Designing a minibinder against a Paenibacillus phage protein

The binder covers a broad, mostly helical surface on its target, a phage protein from Paenibacillus (the sequence may be a single domain). An aromatic patch edged with acidic residues meets the start of the binder's first helix, and a mostly aliphatic stretch receives the rest of that helix. The second helix of the 76-residue binder lies against both ends of the target chain.

Target sequence: MSIDGIEELSNSRLNEIKENVRNLENNRSVSFDEMFNSYFMTRFTNFESIDEFFDRSGFNADTEEDFEAIHREELDAYVAKQTKFDSWEEMVGKATEEYIFKLLGF

Starting binder: SNAESTGISRNAQRIMRKYRDKLVKIVAEQLDIIEELLNEAEETDDEEEKAELEEEAQRVFRELAEYMASLAGSPN

Every structure and binding outcome here is computed, not measured. Each mutant carries changes to the binder and is compared with the working design, the best so far, which is initially the starting binder.

Versus the working design, the mutant with R10->Q, E55->L and A57->I is predicted to be about as good a binder. Glutamine still touches target E64 but gives up the salt bridge, which suggests that this charge pair is dispensable. Binder positions 55 and 57, on the second helix, hardly reach the target. The changes are not kept.

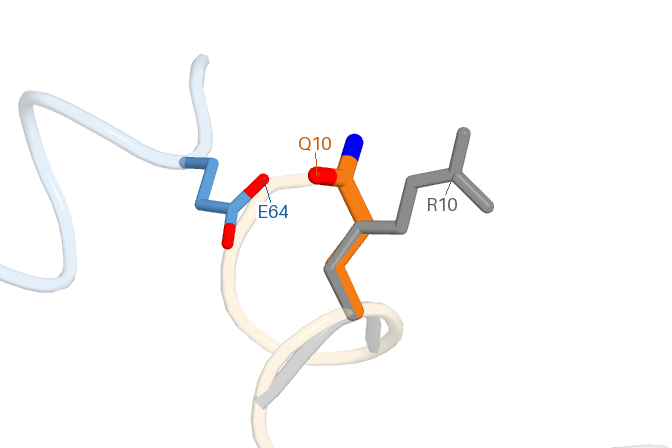
R10->Q beside target E64, with the old side chain gray, the new one orange and the target's residues blue. The close-ups each come from a single predicted structure, whose polar contacts are dashed; the discussion ignores those that don't recur across predictions.

Together, N2->R, I8->A and I34->A stabilize the modelled complex. Binder N2, in the opening loop, has no lasting contact, whereas arginine forms salt bridges with target D51 and D55. Alanine at 8 keeps only target F54 and F67, and alanine at 34 lets go of target L9 and L14. The new charge pairing is a plausible source of the gain, though it is not tested alone. This becomes the working design.

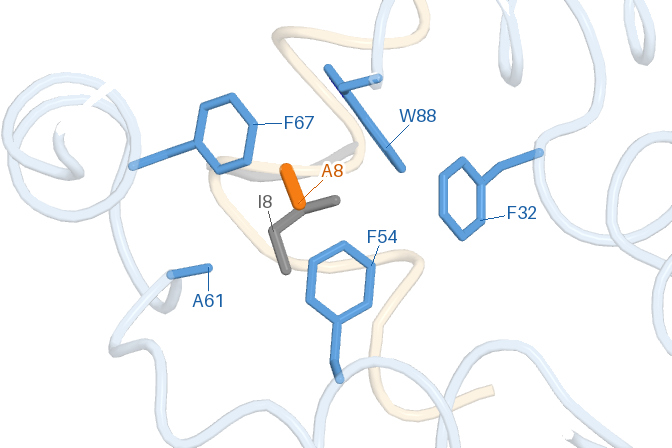
I8->A among target F32, F54, A61, F67 and W88.

Modelling G7->Q, V24->I and M68->F suggests poorer binding. Binder G7, at the start of the first helix, makes backbone hydrogen bonds with target A61 and D62. Glutamine trades them for contact with target E64 and F67, perhaps because a side chain prevents so close an approach. I24 keeps the same partners and F68 adds target I100, but the set is dropped.

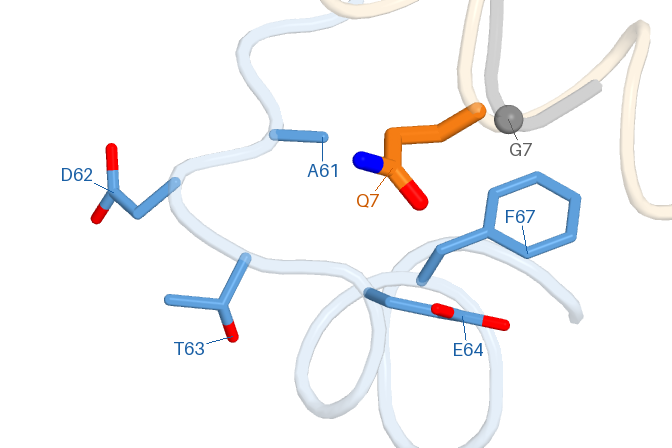
G7->Q with target A61, D62, E64 and F67.

For the binder carrying G7->E, Y19->L and L31->F, predicted association is strongly disfavored. Glutamate keeps the backbone bond to target A61, loses the one to D62, and brings negative charge next to target E64. Binder positions 19 and 31 keep their partners, so the contacts do not show their share of the loss. The working design stands.

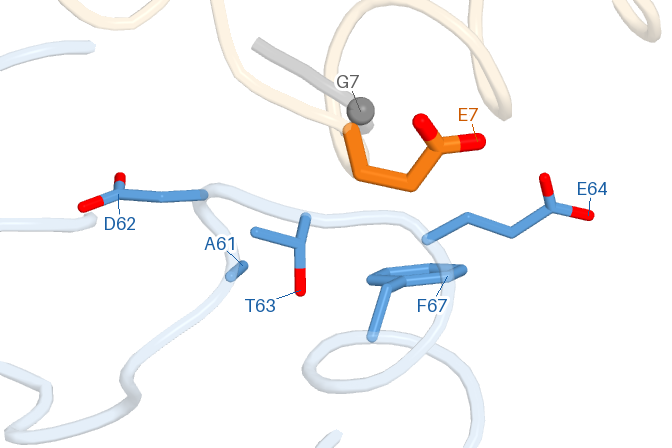
G7->E with target A61, D62, T63 and E64.

Next to the working design, the mutant with G7->A, L31->K and A69->T is expected to bind worse. Even alanine removes both backbone bonds at binder position 7. Lysine at 31 leaves hydrophobic target L14 and I17 and touches only the like-charged K18, while threonine at 69 loses target F101. None is retained.

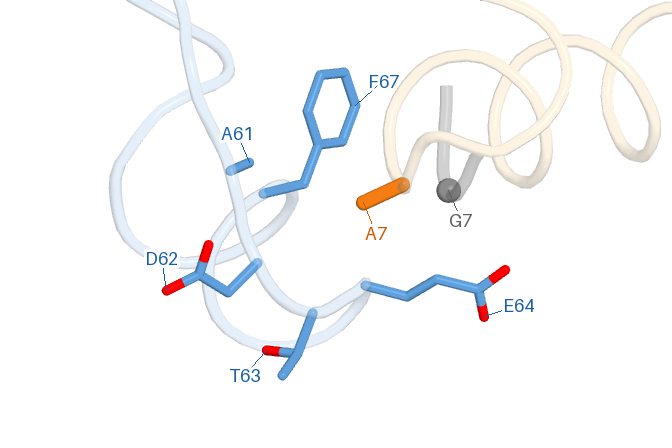
G7->A with target A61, D62, T63 and E64.

If M16->H, R20->H and A65->R are made, the binder is predicted to bind better. In the first helix, H16 keeps methionine's neighbors, adds target S29 and Y99, and hydrogen-bonds to target T96. H20 moves its hydrogen bond from the backbone of target N27 to that of L24, and rests against target L24, R28 and I100. Histidine's polar ring may suit this mixed surface. On the second helix, R65 keeps target F106 and adds a salt bridge to target E7. All three enter the working design, with the credit shared.

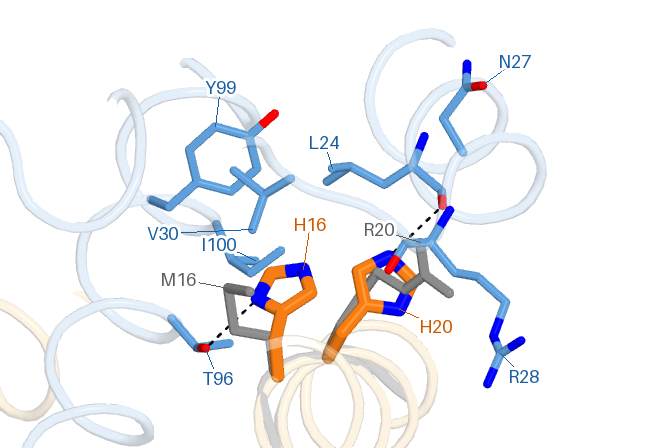
M16->H and R20->H near target L24, N27, R28, T96, Y99 and I100.

The mutant with R17->V, D21->Y and Q58->E is probably a much weaker binder. Replacing R17 removes a like charge near target R28, but replacing D21 removes a salt bridge to that same residue. E58 loses the hydrogen bond to the backbone of target L9. The whole binder shifts and its opening loop loses hydrogen bonds, making blame hard to assign. The set is discarded.

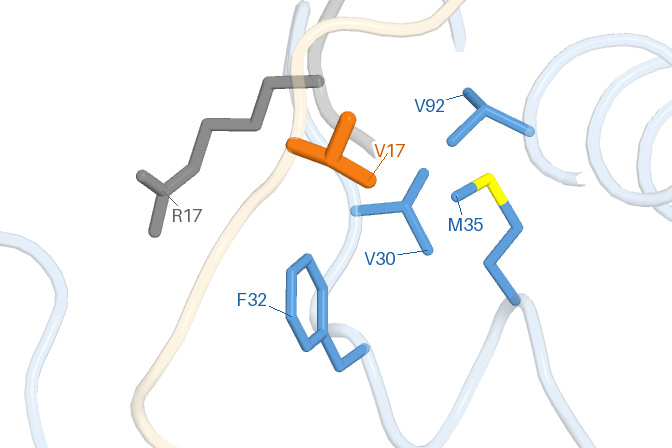
R17->V near target V30, F32 and M35, with the old binder laid onto the new pose.

Combining I15->K, H20->Q and V24->Y destabilizes the predicted complex. Binder I15 lies against target E89 and V92, whereas lysine only grazes V92, so hydrophobic contact may matter here. Q20 keeps its hydrogen bond but loses target R28, and Y24 gives up target L24 while hydrogen-bonding to E25. These changes are left behind.

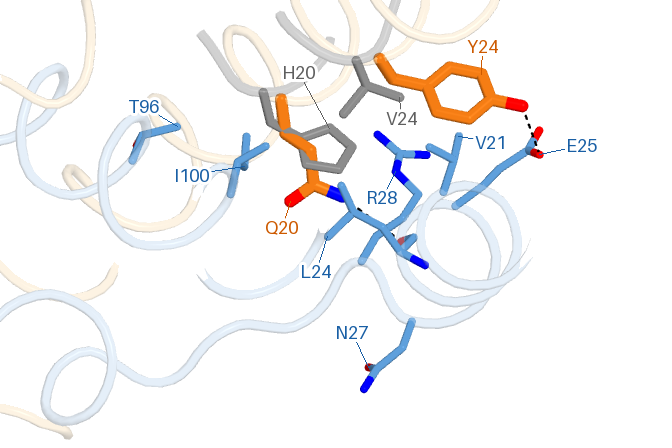
H20->Q and V24->Y with target V21, L24, E25, R28 and I100.

Calculations on S1->R, D21->M and L64->Q point to poorer binding. Binder S1 hydrogen-bonds to target D33; arginine does not, and neighboring R2 loses hold of target D51. M21 cannot form the salt bridge with target R28, and polar Q64 nearly leaves the ring of target F106. Any of these losses could contribute, and nothing is kept.

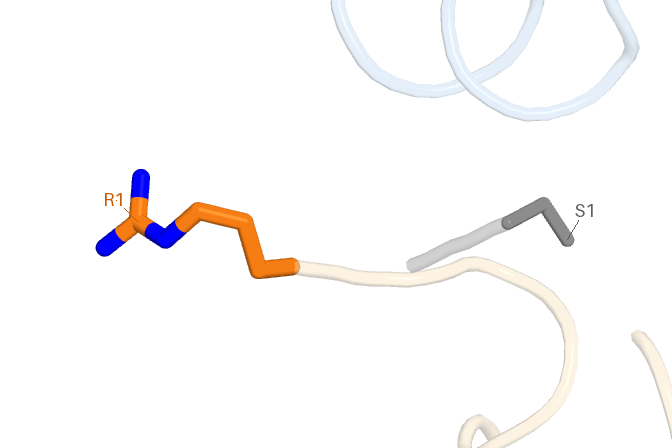
S1->R with the old binder laid onto the new pose and no target residue near enough to draw.

With A3->Y, A8->N and E35->D, computed association is on par with the working design. Tyrosine in the opening loop reaches target F54 and hydrogen-bonds to D55, but binder S1 and E4 lose bonds to target D33, possibly offsetting this. N8 keeps alanine's partners, and D35 keeps the salt bridge with target K18. The working design stays.

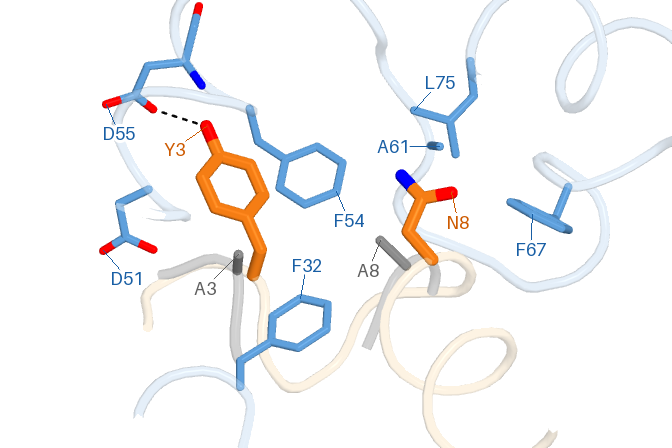
A3->Y and A8->N with target F32, D51, F54, D55 and F67.

The mutant with V24->A, L31->V and L64->E is modelled as binding far worse. Each change thins a hydrophobic contact: A24 only brushes target L24 and E25, V31 no longer reaches target I17, and charged E64 leaves target F106. The combined loss likely explains the result, and the set is rejected.

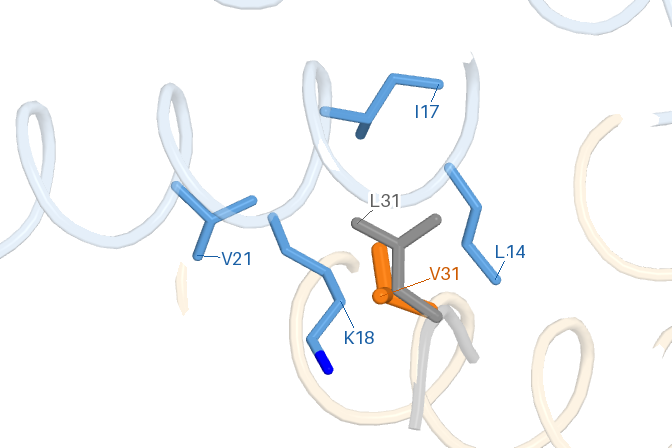
L31->V with target L14, I17, K18 and V21.

If I15->M, R17->Q and L31->F are made, the binder is expected to bind far worse. M15 adds target W88, Q17 still touches target R28, and F31 exchanges target K18 for F106. Salt bridges from binder K18 to target E89 and from binder D32 to target K18 disappear. The contacts explain the size of the drop poorly, though every replacement of L31 accompanies a loss. None is carried forward.

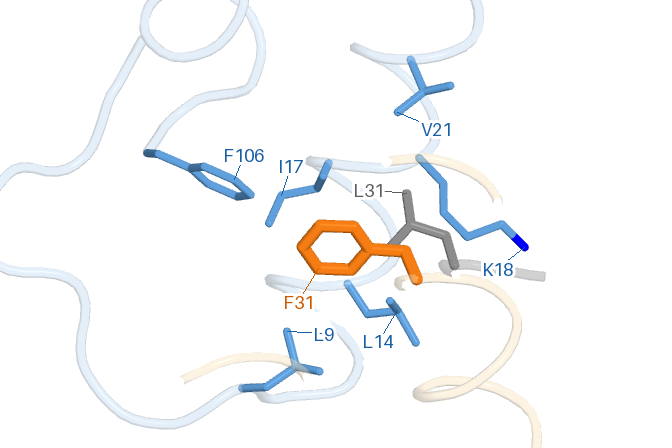
L31->F with target L14, I17, K18 and F106.

Versus the working design, the mutant with T6->W, L38->Y and F61->T is probably the weaker binder. W6 swaps contact with target D62 for a backbone bond to A61, and Y38 hydrogen-bonds to the backbone of target L9. However, small T61 cannot span target L9, I17 and F106 as phenylalanine does, and keeps only L9. The opening loop also loses bonds. The changes are set aside.

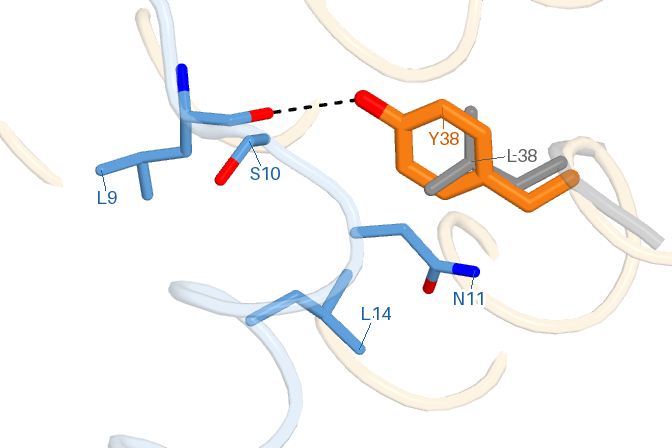
L38->Y with target L9, N11 and L14.

Making Q58->L, A69->Q and L71->I leaves the modelled complex about as stable. Leucine gives up the hydrogen bond to target L9 and sits against target G5 and E8, so that bond appears inessential. Farther along the second helix, Q69 and I71 keep their contacts. The working design is unchanged.

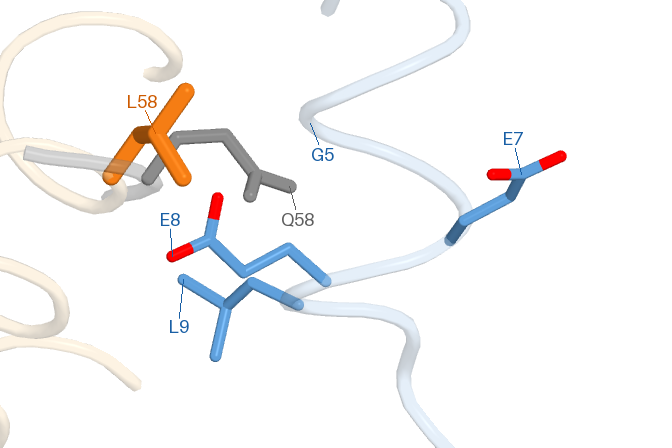
Q58->L with target G5, E8 and L9.

Modelling A8->I, K18->R and Y19->R suggests essentially unchanged binding. Restored isoleucine regains target A61 and W88, which argues against alanine being needed at binder position 8. R18 loses the salt bridge with target E89, while R19 forms one with target E97, so the effects may cancel. The set is not adopted.

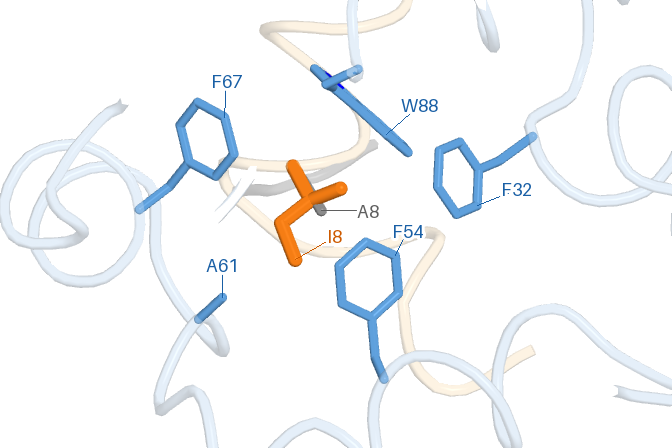
A8->I among target F54, A61, F67 and W88.

For the binder carrying A12->P, Y19->R and L23->R, predicted association is heavily disfavored. Proline lacks the backbone NH that a helix needs, and position 12 loses target F32 and V92. The binder shifts, leaving R19 without a partner, although R23 pairs with target E97. Since Y19->R also appears in a neutral mutant, proline is the likeliest suspect. All three are dropped.

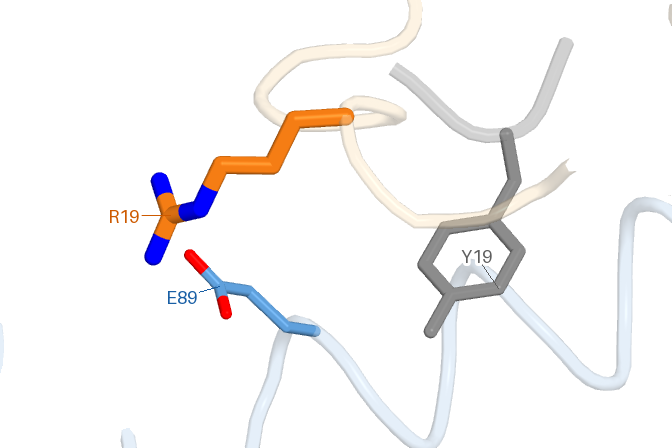
Y19->R near target E89, with the old binder laid onto the new pose.

Next to the working design, the mutant with A3->V, A34->I and S70->A is predicted to bind about equally well. V3 adds target I50 and F54, restored I34 touches target L14, and position 70 still has no steady contact. Binder D32 and E35 lose contacts with target K18, perhaps cancelling any gain. The changes are not kept.

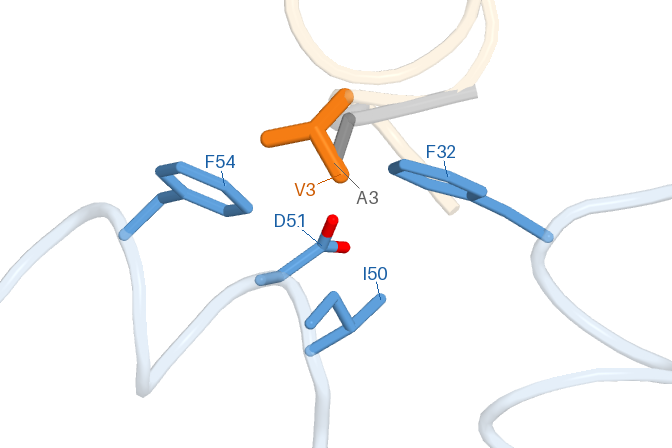
A3->V with target F32, I50, D51 and F54.

The best design overall carries N2->R, I8->A, I34->A, M16->H, R20->H and A65->R. It is predicted to bind far better than the starting binder, and its modelled interface is confident.

Final binder: SRAESTGASRNAQRIHRKYHDKLVKIVAEQLDIAEELLNEAEETDDEEEKAELEEEAQRVFRELREYMASLAGSPN

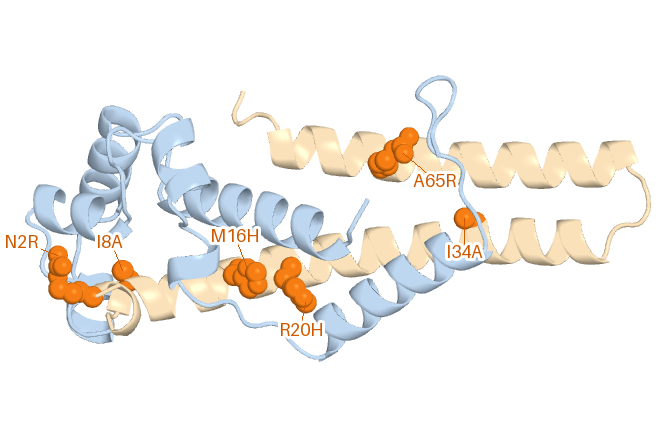
The final complex, with the target pale blue, the binder pale orange and side chains that differ from the start as orange spheres.

Because changes come in groups, preferences at single positions are inferences. At the binder's N-terminal end, the predictions favor arginine at 2 facing target D51 and D55, glycine at 7 for backbone pairing with target A61 and D62, and alanine at 12 against target F32 and V92. Midway along the first helix, they favor histidines at 16 and 20, near target T96 and L24, and aspartate at 21 opposite target R28.

The favored hydrophobic contacts come from binder I15 on target V92, V24 on target L24, L31 on target L14 and I17, and F61 and L64 on target F106, with R65 alongside. Binder positions 3, 8 and 34 appear tolerant, and extra contacts there bring no evident gain. The predictions argue against any tested side chain at 7, proline at 12, replacing R17, resizing V24 or L31, and polar residues at 61 or 64.